The target was 7,8-dihydroneopterin aldolase from Bacteroidales: MKTIEIALSDLHFHARHGVFKQENIVGNEFIVALNVRIPFTDGIDDDDLDATISYADLYDIIADEMKRPRKLLETVANDICLRICGKWPQILSGEITICKSTPPIPGITGSASVRLFF

The starting binder was a nanobody: QVQLVESGGGLVQAGGSLRLSCAASESISSFLKIGWFRQAPGPEREFVATILMIGGSTYYRNSVKGRFTISRDNAKNTVYLQMNNMKPEDTAVYYCAARRISFGSEREQTLYWGQGTQVTVSS

In silico complex, binder last:
């Protein structure tokens, strides 16, 4: 089956997700990536905007969910998944990655991330 | 082990109707979505229809829109494809597919397929 992937990469947000109170006050830097796969249809051959998904609309959903603090990154990823799948039932599959750039773990020099496959 | 069993395939005259059933071995509400794909002679399996388990939103391939209807019965753990006004180009093996969410690795099975059911439309 012929498919199209629409992807948003390296989306930077300042947000207040986390289980620690200081995270909820000061915030952290997050990097988000999303890809979705849809069927290739006759509308794409005809340059029809309705045959695809606007990456601007995908971004708006992500940005909105990043503004609402949650304890778990899994919750953020799941909420994004449910909203985009509800708006575009034609999505066959996708992947969301949410990365906390500087997790508040003593001694850590790397990042922490959650990855949801749908 | 998730199992999907299709039934309702067969031979039908052009302009006729068939209803396919996809029975799941567990609650269909545990999936993100369930849909139908078909394969005519050739390498490509094409999308036909899908239904989201939350909210019940549906989407159809343009060539079947208005003729085919996907639906579900949660109590019977079954998804249906009602195929009306059938045409010879609808002749294919029809497959049920179910998608689940995974927070694990790519190795976790998130896509499940049935064995397929033959649909033949004669002129």
């Amino acid at each position: 089956m012929k498919t199209i992937e629409i992807a948003l990469s390296d989306l930077h947000f300042h947000a207040r997700h986390g289980v620690f109170k200081q995270e909820n006050i000061v915030g952290n830097e997050f990097i988000v990536a999303l890809n979705v796969r849809i069927p290739f249809t006759d509308g794409i051959d005809d340059d029809d905007l309705d045959a695809t998904i606007s990456y601007a609309d995908l971004y708006d959903i992500i940005a909105d969910e990043m503004k609402r603090p949650r304890k778990l990154l899994e919750t953020v990823a799941n909420d994004i998944c449910l909203r985009i799948c509800g708006k575009w039932p034609q999505i066959l599959s996708g992947e969301i990655t949410i990365c906390k750039s500087t997790p508040p773990i003593p001694g850590i020099t790397g990042s922490a991330s959650v990855r949801l496959f749908f | 082990q998730v199992q999907l069993v299709e039934s309702g395939g067969g031979l039908v005259q052009a302009g006729g109707s068939l209803r396919l059933s996809c029975a799941a071995s567990e609650s269909i509400s545990s999936f993100l979505k369930i849909g139908w794909f078909r394969q005519a002679p050739g390498p490509e399996r094409e999308f036909v229809a899908t239904i989201l388990m939350i909210g019940g939103s549906t989407y159809y391939r343009n060539s079947v829109k208005g003729r085919f209807t996907i639906s579900r019965d949660n109590a019977k753990n079954t998804v249906y494809l009602q195929m009306n006004n059938m045409k010879p180009e609808d002749t294919a093996v029809y497959y049920c597919a179910a998608r689940r969410i995974s927070f694990g690795s790519e190795r976790e099975q998130t896509l499940y397929w049935g064995q397929g059911t033959q649909v033949t439309v004669s002129s």

The site comprised a target helix bearing Cys81, Leu82, Cys85 and Gly86, the stretch from Pro89 to Leu92, and the terminal strand from Arg115 to Phe118. The binder's CDR2 loop lay against the helix and Pro89, while CDR3 ran along the strand. Residues were numbered sequentially along each chain, not by an antibody scheme. All structures and effects on binding were computed, and none was measured in a laboratory.

Should the binder carry p.Arg107Glu, the first step predicted, its affinity would rise. Neither residue held a steady target contact at this CDR3 position, but binder Gly104 gained a backbone hydrogen bond with target Arg115. The charge reversal may have helped indirectly, by settling the loop against the strand. The variant became the running best.

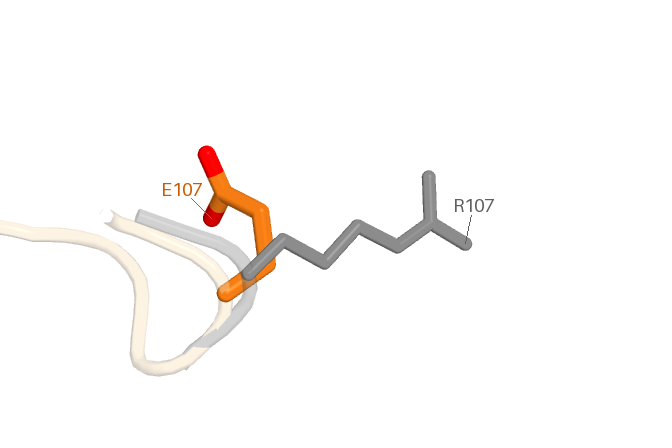
The p.Arg107Glu site, with no target residue near enough to draw; close-ups show old side chains in gray, new ones in orange and target residues in blue. In every panel, a dashed line is a polar contact in that particular model; the text goes by what most predictions agree on, which may be fewer bonds.

Once p.Leu32Gly, p.Thr50Asn, p.Tyr59Glu and p.Ser102Asn were introduced, the predicted interaction weakened sharply. Beforehand, binder Leu32 had rested on target Phe118, Thr50 had grazed target Pro89, Tyr59 had covered target Pro89 and Gln90, and Ser102 had paired with the backbone of target Phe117. The variant could not be placed reliably. Lost nonpolar packing was a plausible cause, but this step singled out no mutation.

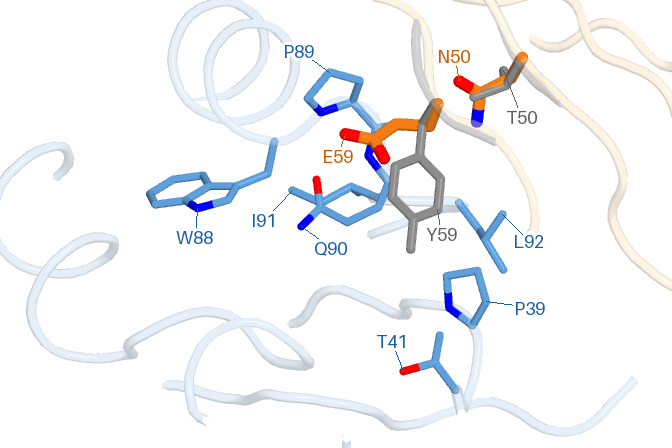
The p.Tyr59Glu and p.Thr50Asn mutations, overlaid on the earlier pose near target Pro89, Gln90 and Leu92.

With p.Ser57Tyr and p.Thr110Ala, the binder was expected to bind much like the running best. In CDR2, Tyr57 kept serine's contact with target Pro89 and also reached Gly86. However, Ala110 in CDR3 lost target Phe117, and binder Lys33 no longer packed against target Leu92. Gains and losses may have cancelled, and neither mutation was kept.

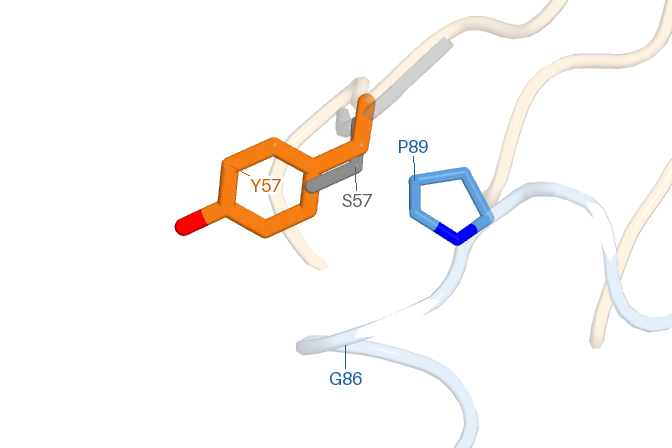
The p.Ser57Tyr mutation beside target Gly86 and Pro89.

By the model's reckoning, the p.Ser57Glu variant was a weaker binder than the running best. Glutamate gave up the contact with target Pro89, and binder framework residue Phe47 came away from target Leu92. Since serine and tyrosine had both fitted here, this uncharged patch probably suited a carboxylate poorly.

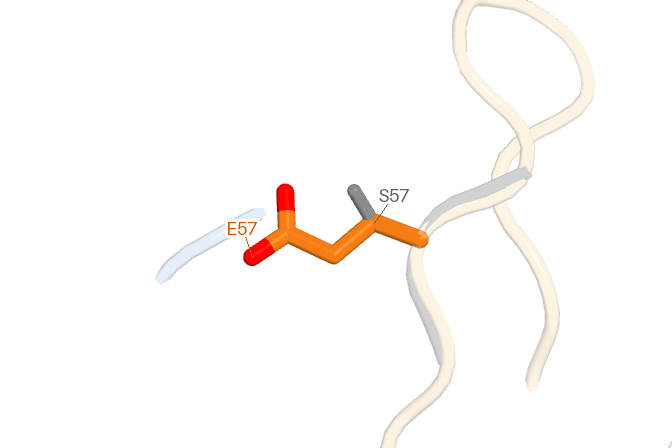
The p.Ser57Glu site, with the earlier binder overlaid on the new pose and no target residue in drawing range.

Were the binder to carry p.Leu32Tyr, its computed affinity would fall steeply. Leucine in CDR1 had packed against target Phe118, whereas the tyrosine variant had no dependable binding geometry. The larger, hydroxyl-bearing ring may not have fitted between the target's helix and strand.

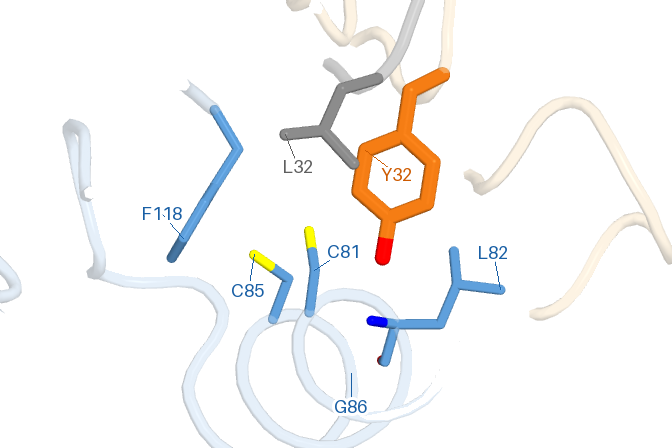
The p.Leu32Tyr mutation among target Cys81, Leu82, Cys85, Gly86 and Phe118.

Once p.Leu52Asp was introduced, the modelled interaction weakened. This CDR2 leucine had lain against target Cys85, and with aspartate the binder's placement became uncertain. A charge would be costly to bury against that largely nonpolar helix face, which was the likely explanation.

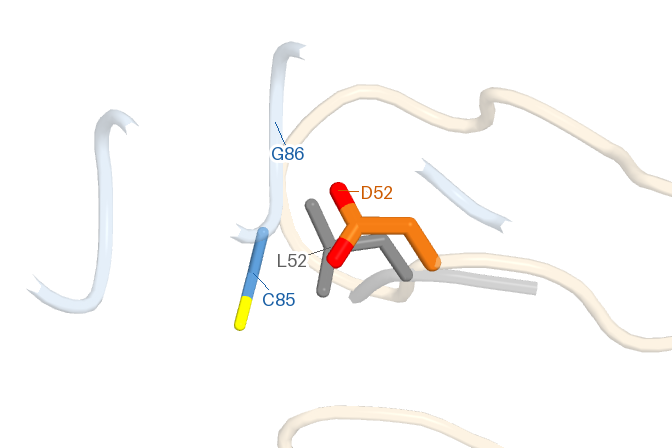
The p.Leu52Asp mutation beside target Cys85 and Gly86.

As for p.Ile101Asp, the binder was predicted to hold the target far more loosely. Ile101 in CDR3 had bridged target Cys81 on the helix and Leu116 on the strand. No trustworthy complex emerged with aspartate, suggesting that this junction needed a hydrophobic side chain.

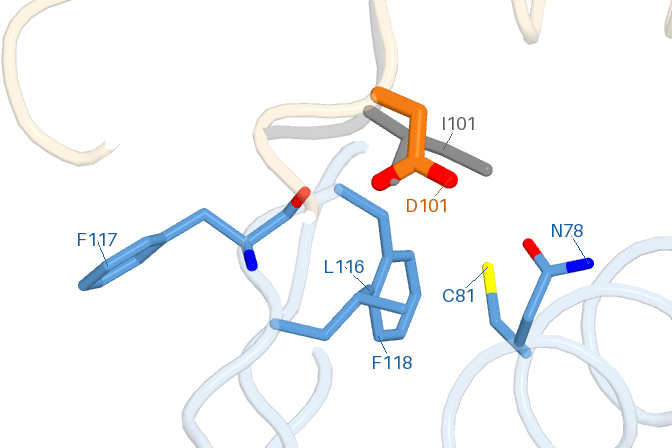
The p.Ile101Asp mutation, overlaid on the earlier pose near target Asn78, Cys81 and Leu116 to Phe118.

The model judged the p.Glu106Trp variant a weaker binder than the running best. In that design, Glu106 of CDR3 had no lasting target contact, and tryptophan only brushed target Phe117. The contacts did not explain the decline, although a large ring left mostly exposed may have been unfavorable.

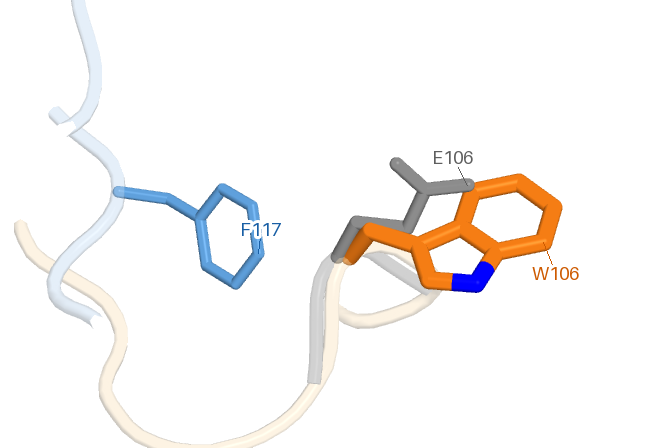
The p.Glu106Trp mutation beside target Phe117.

Should the binder carry p.Gly104Trp, its affinity would be expected to fall. Glycine's backbone hydrogen bond with target Arg115 disappeared, and tryptophan found no stable contact in exchange. Its bulk may have disturbed the path of CDR3 along the strand.

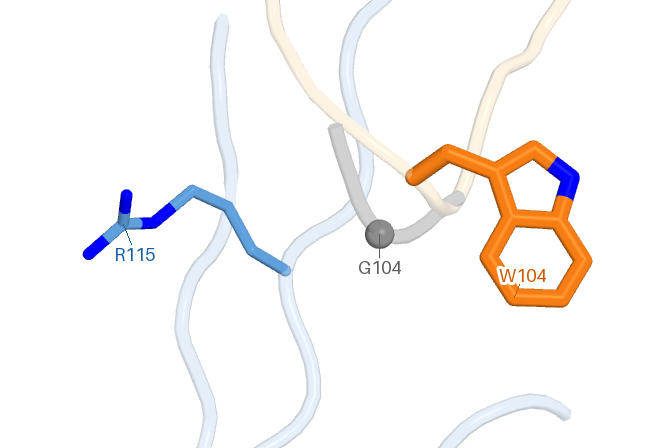
The p.Gly104Trp mutation beside target Arg115.

Once p.Leu32Gly was introduced alone, the predicted interaction weakened greatly. The side chain that had met target Phe118 was gone, and the binder could not be positioned with confidence. Together with the tyrosine result, this suggested that position 32 needed a nonpolar group of about leucine's size. The running best still carried only p.Arg107Glu.

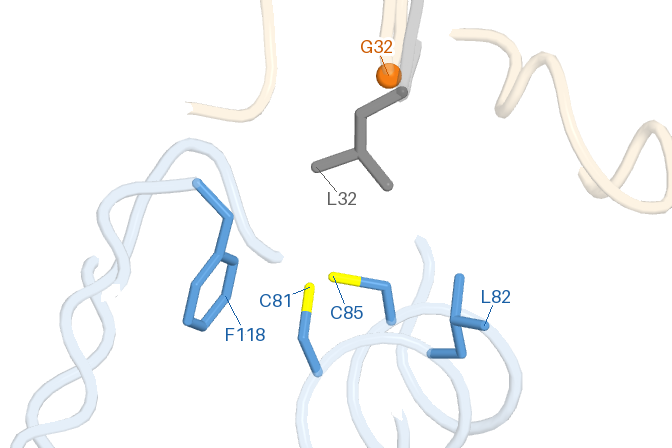
The p.Leu32Gly mutation among target Cys81, Leu82, Cys85 and Phe118.

With p.Leu52Phe and p.Gly104Ser, the binder was predicted to bind more tightly. Phe52 extended leucine's contact with target Cys85 to Leu82 and Gly86, and binder Leu32 gained target Cys81. Ser104 lost the hydrogen bond with target Arg115 and only skimmed Phe117, so that bond appeared dispensable. Broader coverage of the helix was the likelier benefit, though neither mutation was tested alone. Both were carried forward.

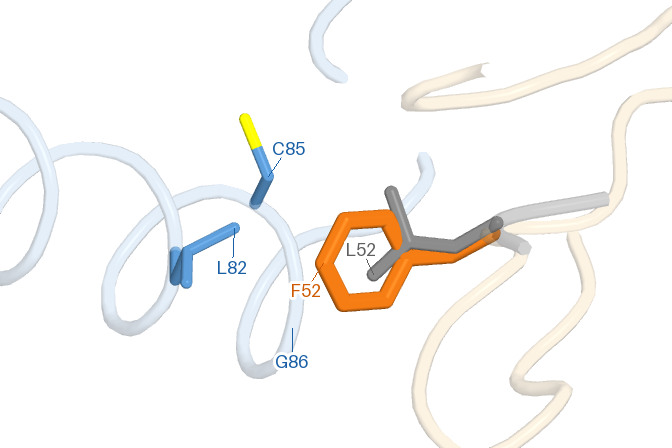
The p.Leu52Phe mutation beside target Leu82, Cys85 and Gly86.

By the model's reckoning, the variant with p.Tyr59Ala and p.Ser102Asp was a much weaker binder than the running best. Ala59 still touched target Pro89 and Gln90, Asp102 kept the backbone bond with target Phe117, and binder Phe37 gained target Leu92. The contacts therefore left the drop unexplained. A smaller buried surface at position 59 or the new charge at 102 could have been responsible.

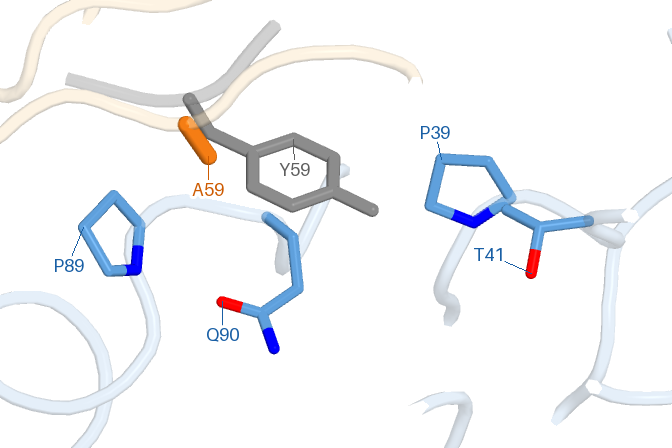
The p.Tyr59Ala mutation near target Pro39, Thr41, Pro89 and Gln90.

Were the binder to carry p.Glu106Asp, its predicted affinity would rise. Neither acid engaged the target steadily, and binder Thr110 loosened its contact with target Phe117, so the contacts offered no explanation. Unlike tryptophan, aspartate kept the charge on a shorter side chain, which may have suited the loop. The mutation joined the running best.

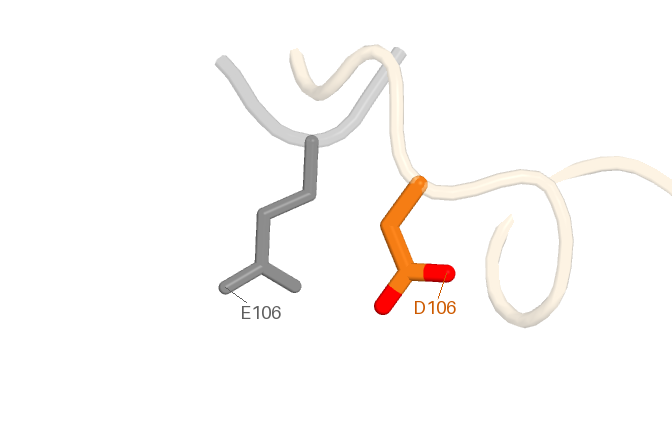
The p.Glu106Asp site, with no target residue close enough to show.

Once p.Thr110Val was introduced, the modelled interaction persisted at about the same strength. Threonine had only grazed target Phe117, whereas valine packed against Phe118. Binder Arg99 meanwhile traded its packing against target Phe118 for a hydrogen bond to that residue's backbone. The exchange appeared even, and Thr110 was retained.

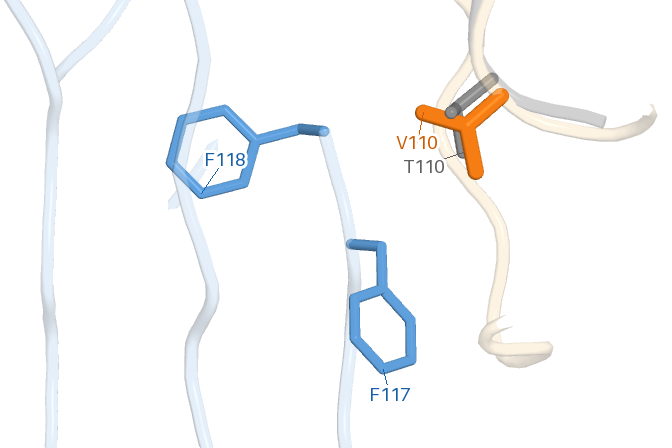
The p.Thr110Val mutation beside target Phe117 and Phe118.

With p.Phe31Leu, p.Ile54Ala, p.Ser105Glu and p.Gln109Glu, the binder was expected to hold the target more tightly. Glu105 in CDR3 kept serine's contact with target Phe117 and added a salt bridge to Arg115. Ala54 gave up isoleucine's contact with target Leu82, while binder positions 31 and 109 had no steady partner before or after. Binder Thr110 regained target Phe117, and binder Arg99 stopped packing against target Phe118. The salt bridge was a plausible source of the gain but was not isolated. All four mutations were kept.

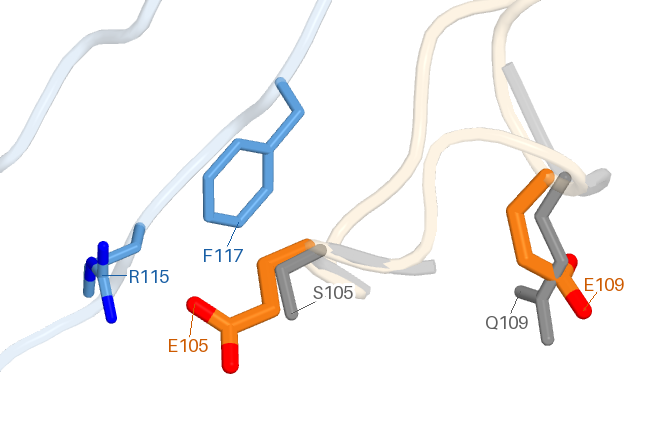
The p.Ser105Glu and p.Gln109Glu mutations with target Arg115 and Phe117.

That variant was the best overall and was predicted to bind far better than the starting nanobody. It combined p.Phe31Leu, p.Leu52Phe, p.Ile54Ala, p.Gly104Ser, p.Ser105Glu, p.Glu106Asp, p.Arg107Glu and p.Gln109Glu.

Its sequence was: QVQLVESGGGLVQAGGSLRLSCAASESISSLLKIGWFRQAPGPEREFVATIFMAGGSTYYRNSVKGRFTISRDNAKNTVYLQMNNMKPEDTAVYYCAARRISFSEDEEETLYWGQGTQVTVSS

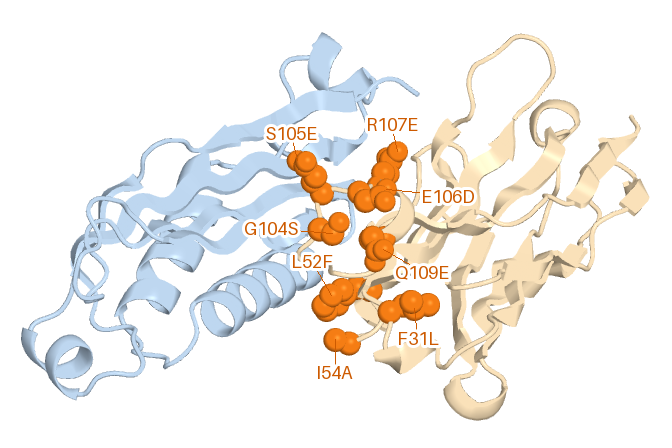
The whole final complex, with the target in pale blue, the binder in pale orange and side chains that differ from the start as orange spheres.

Overall, the predictions favored a hydrophobic core on the target's helix and terminal strand. It consisted of binder Leu32 against target Cys81, Cys85 and Phe118, binder Ile101 against target Cys81 and Leu116, and a large nonpolar residue such as phenylalanine at binder position 52. Binder Tyr59 over target Pro89 and Gln90, and binder Ser102 paired with target Phe117, also seemed worth keeping, although both were changed only alongside other mutations. Binder Lys33, Arg99, Phe103 and the framework supplied further contacts, but were never mutated.

Around that core, the predictions favored acidic residues at CDR3 positions 105 to 107, of which only Glu105 had a direct charge partner, target Arg115. They disfavored acids at binder positions 52, 57 and 101, tryptophan at 104 or 106, and either glycine or tyrosine in place of Leu32.